# Substitutions in a minibinder against a glyoxalase-family protein

The target is a glyoxalase/fosfomycin resistance/dioxygenase domain-containing protein: MERTLMQVYVKGSAEAVELYQKAFNTTLGYNVVHEDGTFYHSELNVYGQIISVAERTDDADSITGNTMQFCLQFSKEETDLLKKAYDILTDNAKILFPLGPCDYTTHLADLIDKFGVRWCLFVG

The starting design is a 70-residue minibinder: SFYDSLTPTQRWDLELVFDAFEYRLRRAFRRAEREGPPQLEESLERVFRNFRRNMENWLEEVAEDRRRAQ

A model of the two together, with the target as the first chain:
Amino acid sequence: MERTLMQVYVKGSAEAVELYQKAFNTTLGYNVVHEDGTFYHSELNVYGQIISVAERTDDADSITGNTMQFCLQFSKEETDLLKKAYDILTDNAKILFPLGPCDYTTHLADLIDKFGVRWCLFVG
Amino acid sequence: SFYDSLTPTQRWDLELVFDAFEYRLRRAFRRAEREGPPQLEESLERVFRNFRRNMENWLEEVAEDRRRAQ
Repeated sequence: MERTLMQVYVKGSAEAVELYQKAFNTTLGYNVVHEDGTFYHSELNVYGQIISVAERTDDADSITGNTMQFCLQFSKEETDLLKKAYDILTDNAKILFPLGPCDYTTHLADLIDKFGVRWCLFVG
Repeated sequence: SFYDSLTPTQRWDLELVFDAFEYRLRRAFRRAEREGPPQLEESLERVFRNFRRNMENWLEEVAEDRRRAQ
């Protein structure tokens, strides 16, 4: 095993990489760019998990399935990090569960961001 | 050989540079079939310039890895 990473294919990879850097307080790692500024490959270290963002090459709209999401568990001391990520990710997002309490945590959010990527953020 | 001296991750990262280049090179030729030779020359210049940029970035990643291993 050399490593694991999660690959997401989006339309607008340059904007997505910028958004995720801000949302998760990280910087762009190894990348291979196209001449138009989109990414053939990129790597973002999201709290120890590498998320790879690449440009989708077809003309179809992005489709969010019902089987996958990124799930980020924040500690209680990290609630401000969760709130920052939520505020940034919700720009033109589909909010499935707005940030708030539920039966098992004081802070839960579930959303599909503007690129079709689904995120779960919670304190636990 | 040079390739054998690379780590598995370094080899994979290099293959991404070649994959991106091949994809854009083939795209340039497909576009030229529709638009003619002047468009091909302009597209190839961009494709080769971008390939050099990605290759230089990969070389820097290898150099950085070597510095961290010391």

The site centers on the target's strand residues Tyr30 to His34, Tyr40, His41 and Glu43, with Glu2, Arg3, Glu35, Asp36 and Thr57 in nearby loops. The binder meets it with helix 1, which includes positions 8 to 27, and helix 2, which includes 46 to 61.

All structures and changes in binding here come from calculation, not experiment. Each design makes substitutions in the best binder so far, called the reference, and is compared with it. Target residues are marked as such; all others belong to the binder.

1. Asn50 hydrogen-bonds to the backbone of target Val33 and rests against target His34 and Glu35. What does Asn50→His do? Result: Computed binding goes down sharply. The variant cannot be placed reliably on the target, so its contacts are unknown. A ring may be too bulky this close to the strand.

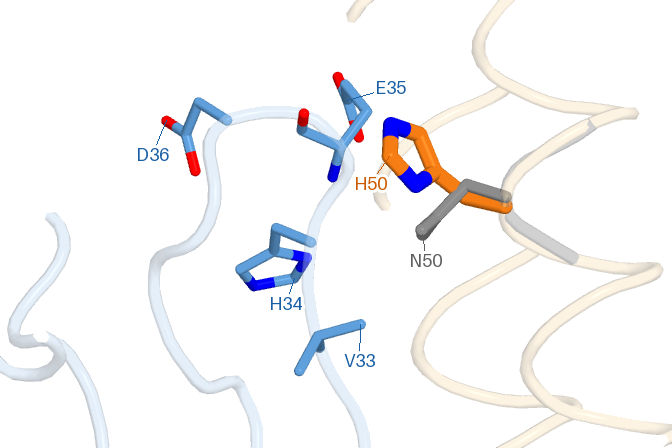
Asn50→His overlaid on the reference pose near target Val33 to Asp36, with the old side chain gray, the new one orange and target residues blue. Throughout, dashed lines are the polar contacts of just the one model drawn; the description keeps to bonds found in a majority of the models.

2. Asp13 forms a salt bridge with target Arg3 and contacts target Tyr30, Leu16 lies against target Tyr40 and His41, and Ala20 touches that same Tyr40. How does Asp13→Met + Leu16→Ser + Ala20→Leu fare? Result: It underperforms in silico. Met13 loses the salt bridge, Ser16 trades its packing for a hydrogen bond to target Tyr30, and Leu20 extends to target Val32 and His34. Lost hydrophobic contact at 16 or crowding at 20 could be responsible.

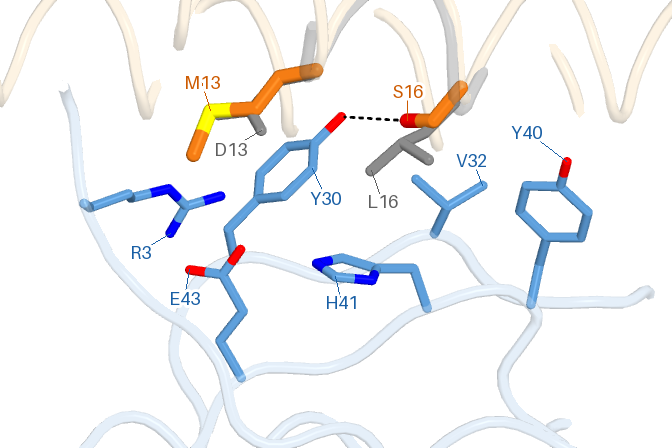
Asp13→Met and Leu16→Ser with target Arg3, Tyr30, Tyr40 and His41.

3. Arg24 hydrogen-bonds to target His34 and pairs with the acidic target Glu35 and Asp36. What follows from Arg24→Gly? Result: The substitution is favored by the calculation, and this design becomes the reference. Gly24 only grazes target Glu35, but Arg27, a helical turn away, takes over the salt bridges. Removing the long side chain may let a better-placed arginine serve this loop.

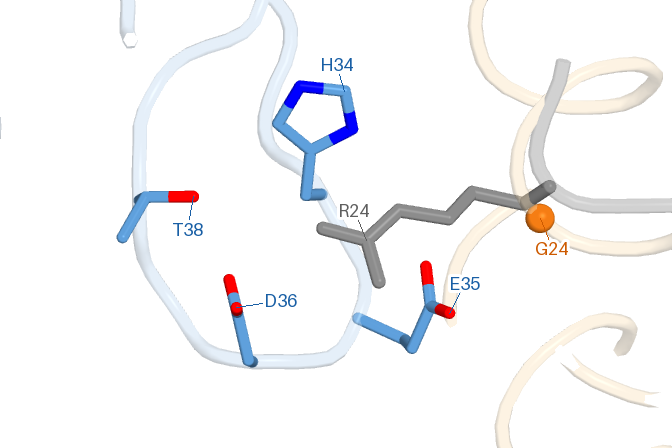
Arg24→Gly with target His34, Glu35 and Asp36.

4. With Arg27 now paired with target Glu35 and Asp36, what is the effect of Arg27→Tyr? Result: It is predicted to destabilize the complex greatly. Tyr27 finds no lasting contact with the target. A rigid aromatic ring probably suits this acidic loop poorly, though the lost salt bridges alone may not explain so large a drop.

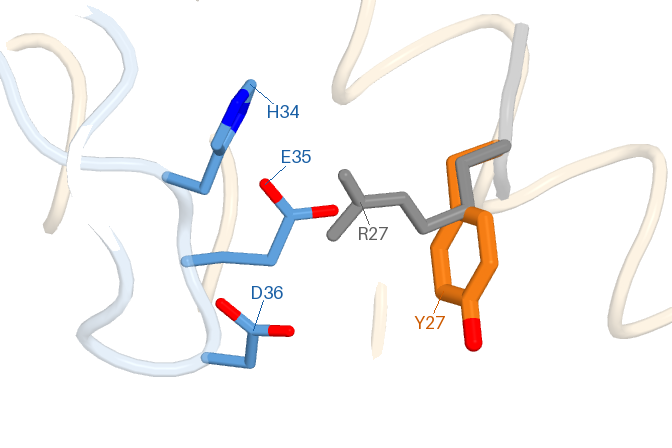
Arg27→Tyr beside target His34, Glu35 and Asp36.

5. Tyr23 leans on target His34 and Thr57, Val47 just reaches target Glu35, and Glu61 lies against target Tyr30. Does Tyr23→Ala + Val47→Ile + Glu61→Pro matter? Result: The combination is predicted to be neutral, and the reference stays. Ala23 and Pro61 let go of the target, while Ile47 settles against target Glu35. Either the lost contacts contribute little or gains elsewhere offset them.

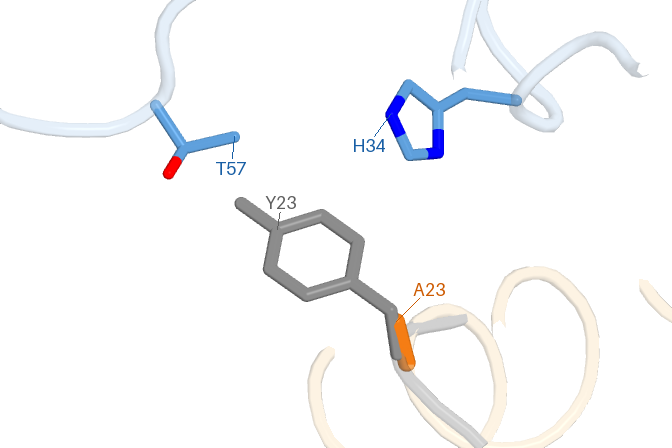
Tyr23→Ala with target His34 and Thr57.

6. Asn50 still hydrogen-bonds to the backbone of target Val33 and touches target Glu35. What happens with Asn50→Ala? Result: Computed binding goes up, and Ala50 is carried forward. The hydrogen bond is gone, but Ala50 keeps contact with target Glu35, Val47 joins it there, and Tyr23 shifts onto target Tyr40. Taken with the histidine variant, this suggests that small size matters more here than hydrogen bonding.

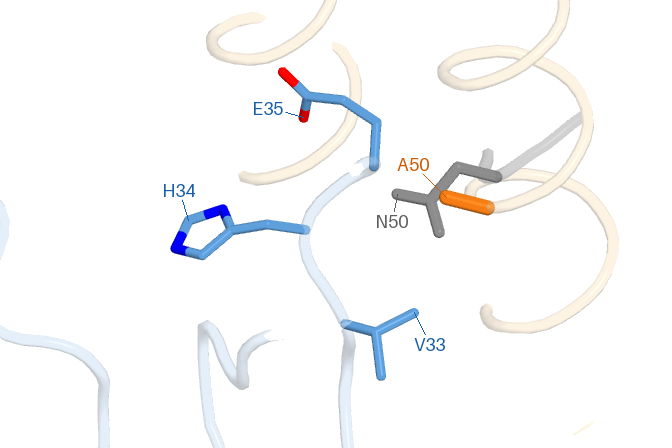
Asn50→Ala facing target Val33, His34 and Glu35.

7. Leu16 covers target Tyr40 and His41, Arg46 lies along target Glu35, and Glu61 meets target Tyr30. How does Leu16→Ala + Arg46→Asn + Glu61→Asp compare? Result: The design is disfavored by the calculation. Ala16 no longer reaches target His41, Asn46 barely brushes target Glu35, and Asp61 stays on target Tyr30. As in design 2, shortening Leu16 is a plausible cause, although neither design isolates it.

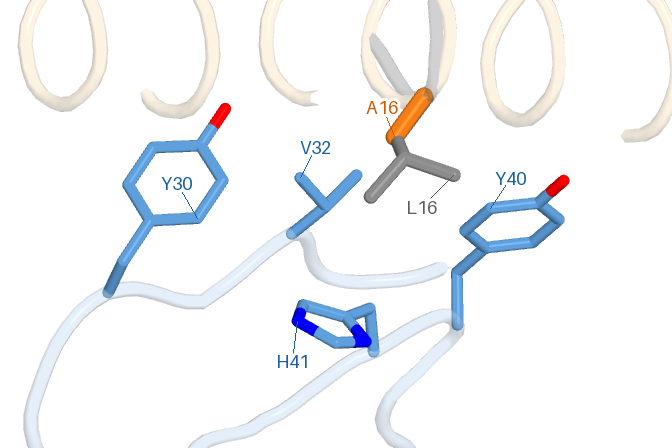
Leu16→Ala among target Tyr30, Val32, Tyr40 and His41.

8. Ala20 sets its methyl group against target Tyr40. What comes of Ala20→Tyr? Result: It is predicted to be strongly deleterious. Tyr20 adds packing with target Val32 and His34 and hydrogen bonding with target Glu35, but Leu16, Asp19 and Tyr23 all lose interactions with target Tyr40. The large ring appears to make its own contacts at its neighbors' expense.

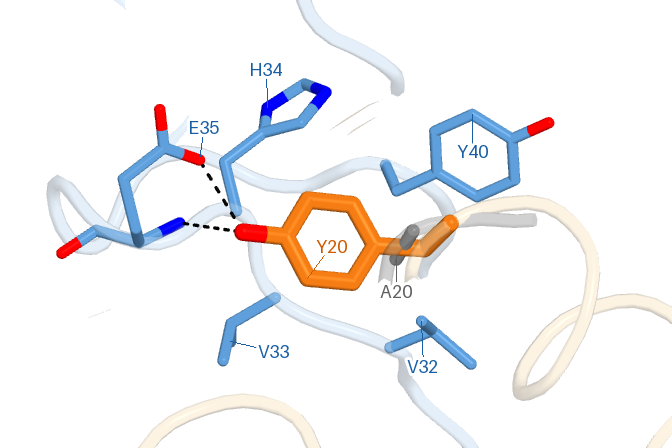
Ala20→Tyr with target Val32, His34, Glu35 and Tyr40.

9. Asn54 nestles against target Val32 and Val33 and hydrogen-bonds to the latter's backbone. What does Asn54→Val change? Result: Computed binding falls steeply, and no dependable arrangement of the complex emerges. Valine's branched, nonpolar side chain cannot form that hydrogen bond, so an anchor to the strand is probably lost.

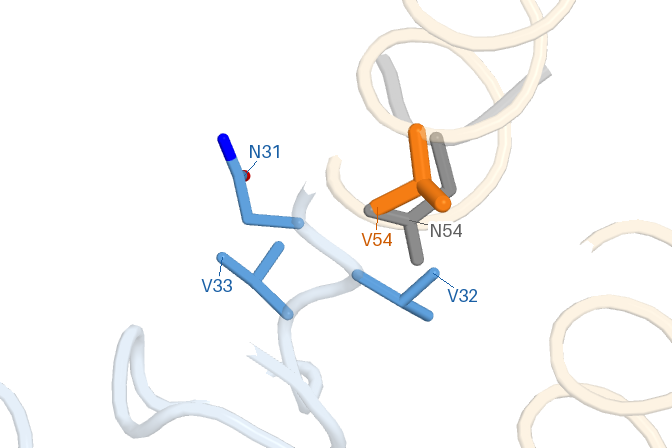
Asn54→Val overlaid on the reference pose beside target Asn31, Val32 and Val33.

10. Returning to Ala20 and its contact with target Tyr40, how does Ala20→Ile do? Result: It underperforms by a wide margin in silico. Ile20 also reaches target Val32 and His34, but Pro8 leaves target Glu2, and Asp13 loses its salt bridge to target Arg3 and its backbone hydrogen bond to target Tyr30. Extra bulk at 20 may lever the start of helix 1 away.

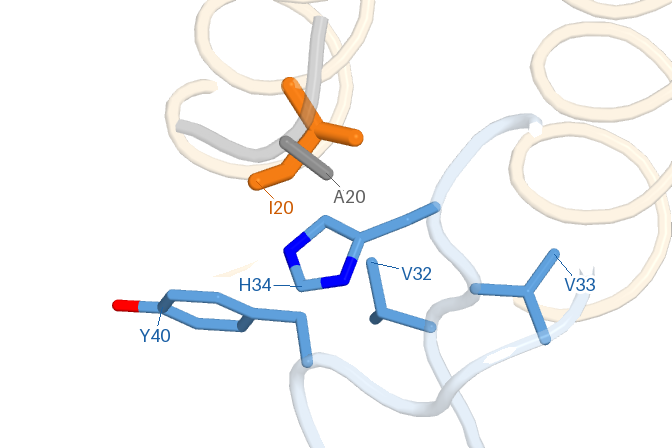
Ala20→Ile with target Val32, His34 and Tyr40.

11. Gly24 skims target Glu35, Arg53 hydrogen-bonds to target Asn31 and rests on target Val33, and Asn54 holds that valine's backbone. What about Gly24→His + Arg53→Tyr + Asn54→Tyr? Result: The calculation strongly disfavors it. With no trustworthy model of the complex, contacts cannot explain why. Losing Asn54 is a reasonable suspect given design 9, but any of the new rings could crowd the interface.

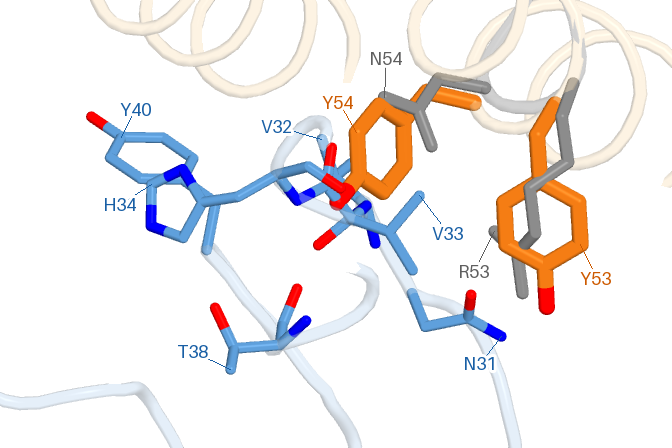
Arg53→Tyr and Asn54→Tyr overlaid on the reference pose near target Asn31 to His34.

12. Asp13 pairs with target Arg3 but also sits near the like-charged target Glu43. Both Asp13 and Glu61 touch target Tyr30, while Arg26 has no steady partner on the target. Where does Asp13→Gln + Arg26→Asn + Glu61→Gln lead? Result: It is predicted to stabilize the complex and becomes the reference. The glutamines keep the contacts with target Tyr30, while Thr9 now meets target Arg3 and Trp12 meets target His41. Relief of repulsion at 13 may outweigh the lost salt bridge, though no single substitution can be credited.

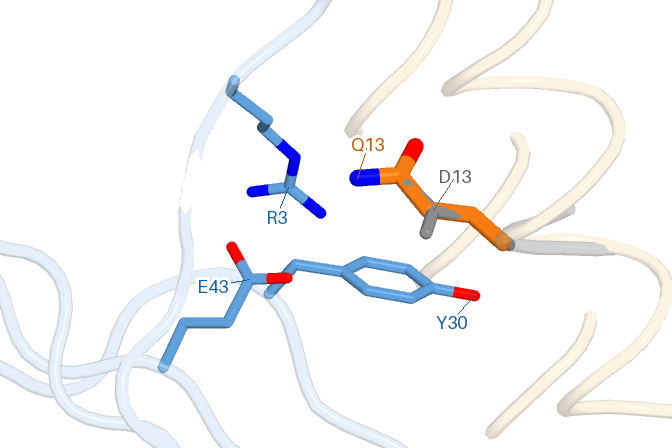
Asp13→Gln with target Arg3, Tyr30 and Glu43.

13. Thr9 now rests against target Arg3. Does Thr9→Ser make a difference? Result: Computed binding is essentially unchanged, so Thr9 stays. Ser9 only grazes target Glu2, and Pro8 loses its contact with that residue. This peripheral packing seems to count for little.

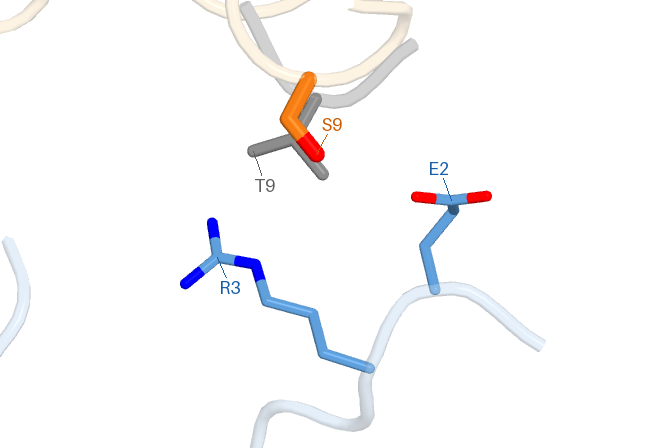
Thr9→Ser near target Glu2 and Arg3.

14. Gln13 and Trp58 both touch target Tyr30, and Arg53 spans target Asn31 and Val33. How does Gln13→Phe + Arg53→Phe + Trp58→Tyr perform? Result: It is predicted to be highly deleterious. Phe13 spreads onto target His41 and Glu43 but loses the backbone hydrogen bond to target Tyr30, which Tyr58 still touches. Hydrogen bonds from position 53 to target Asn31 and from Asp19 to target Tyr40 also disappear. The added aromatic packing apparently cannot replace these polar contacts, although the smaller ring at 58 could also contribute.

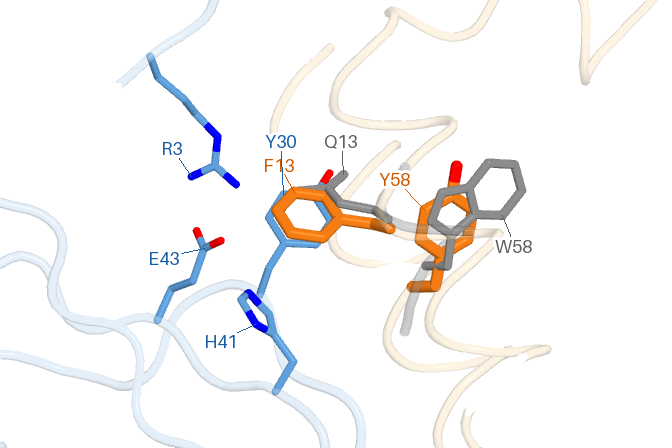
Gln13→Phe and Trp58→Tyr with target Arg3, Tyr30, His41 and Glu43.

15. Val47 sits against target Glu35. What is the outcome of Val47→Lys? Result: Computed binding goes down. Lys47 forms a salt bridge with target Glu35, but Arg27 loses its own, along with its hydrogen bond to target His34, and Asp19 loses its hydrogen bond to target Tyr40. The lysine seems to compete for an acid that already has a partner, unsettling other contacts.

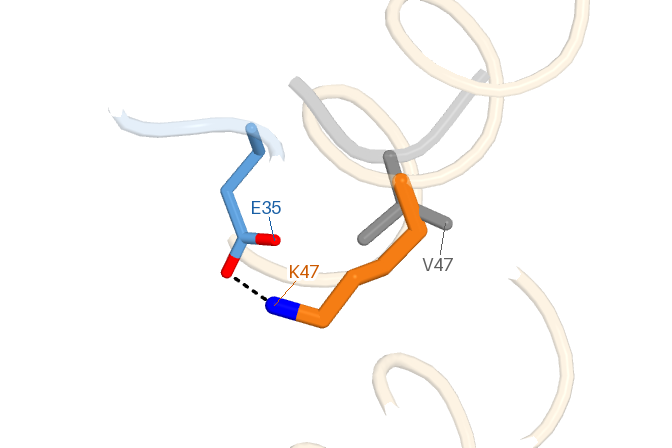
Val47→Lys beside target Glu35.

16. Gln13 contacts target Tyr30, Asp19 hydrogen-bonds to target Tyr40, and Arg27 engages target His34 and Glu35. What does Gln13→Lys + Asp19→Glu + Arg27→Val bring? Result: It roughly matches the reference in silico and is not carried forward. Lys13 preserves the contacts with target Tyr30 despite the nearby positive charge of target Arg3, and Glu19 keeps the hydrogen bond. Val27 gives up the arginine's polar contacts, so these may be dispensable unless the other substitutions compensate.

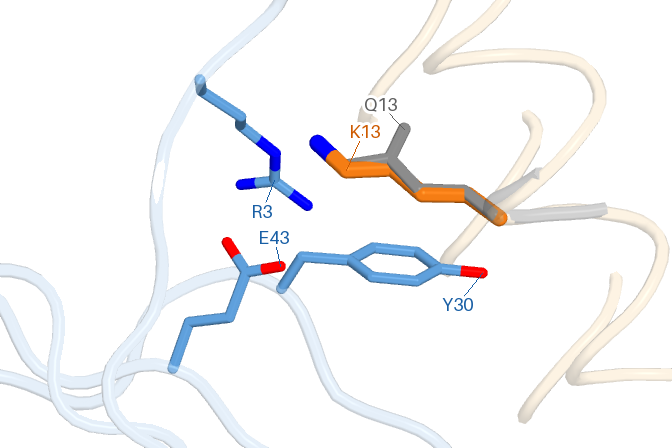
Gln13→Lys with target Arg3, Tyr30 and Glu43.

17. Trp12 lies against target His41. What is the effect of Trp12→Thr? Result: The substitution is predicted to be neutral, and the reference stands. Thr12 makes no persistent target contact, and Tyr23 moves from target His34 and Thr57 to target Tyr40. The tryptophan's packing probably adds little.

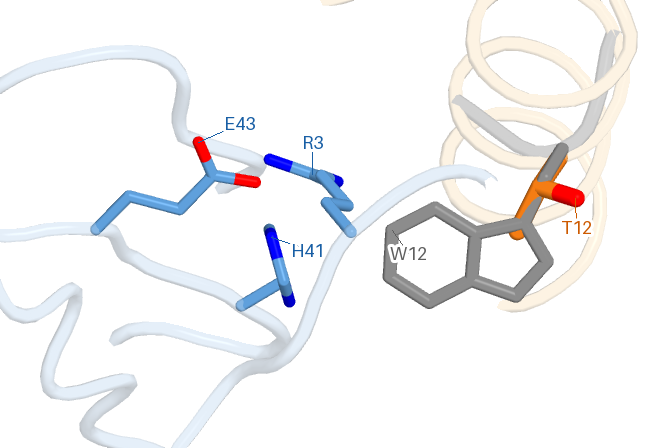
Trp12→Thr near target Arg3, His41 and Glu43.

The best overall is design 12, which carries Asp13→Gln + Arg24→Gly + Arg26→Asn + Asn50→Ala + Glu61→Gln. It far outperforms the starting design in silico, and its interface is modelled with confidence.

Its sequence is: SFYDSLTPTQRWQLELVFDAFEYGLNRAFRRAEREGPPQLEESLERVFRAFRRNMENWLEQVAEDRRRAQ

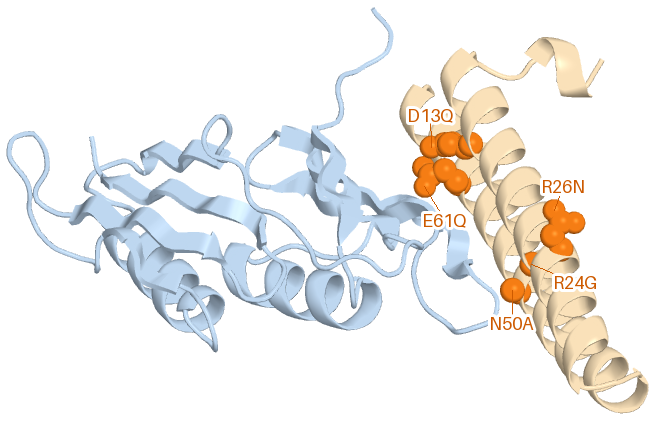
The whole final complex, with the target pale blue, the binder pale orange and side chains that differ from the start as orange spheres.

The predictions favor a binder that fits closely against the target's strands. On helix 2, that means keeping Asn54, whose amide hydrogen-bonds to the backbone of target Val33, and placing a small alanine at 50. Arg53 and Asn57 hydrogen-bond to target Asn31, and Trp58 rests on target Tyr30, though none of these is tested alone. On helix 1, the favored pattern is alanine at 20 against target Tyr40, glycine at 24 and probably a leucine-sized hydrophobic side chain at 16. Uncharged glutamines at 13 and 61, beside target Tyr30, are favored as part of a combination.

Position 9 tolerates serine and position 12 threonine with little predicted effect. The calculations argue against bulk at 20 or 50, replacing Asn54, tyrosine at 27, and a lysine at 47 that competes for target Glu35. At this site, added contacts tend not to improve predicted binding when they displace existing ones.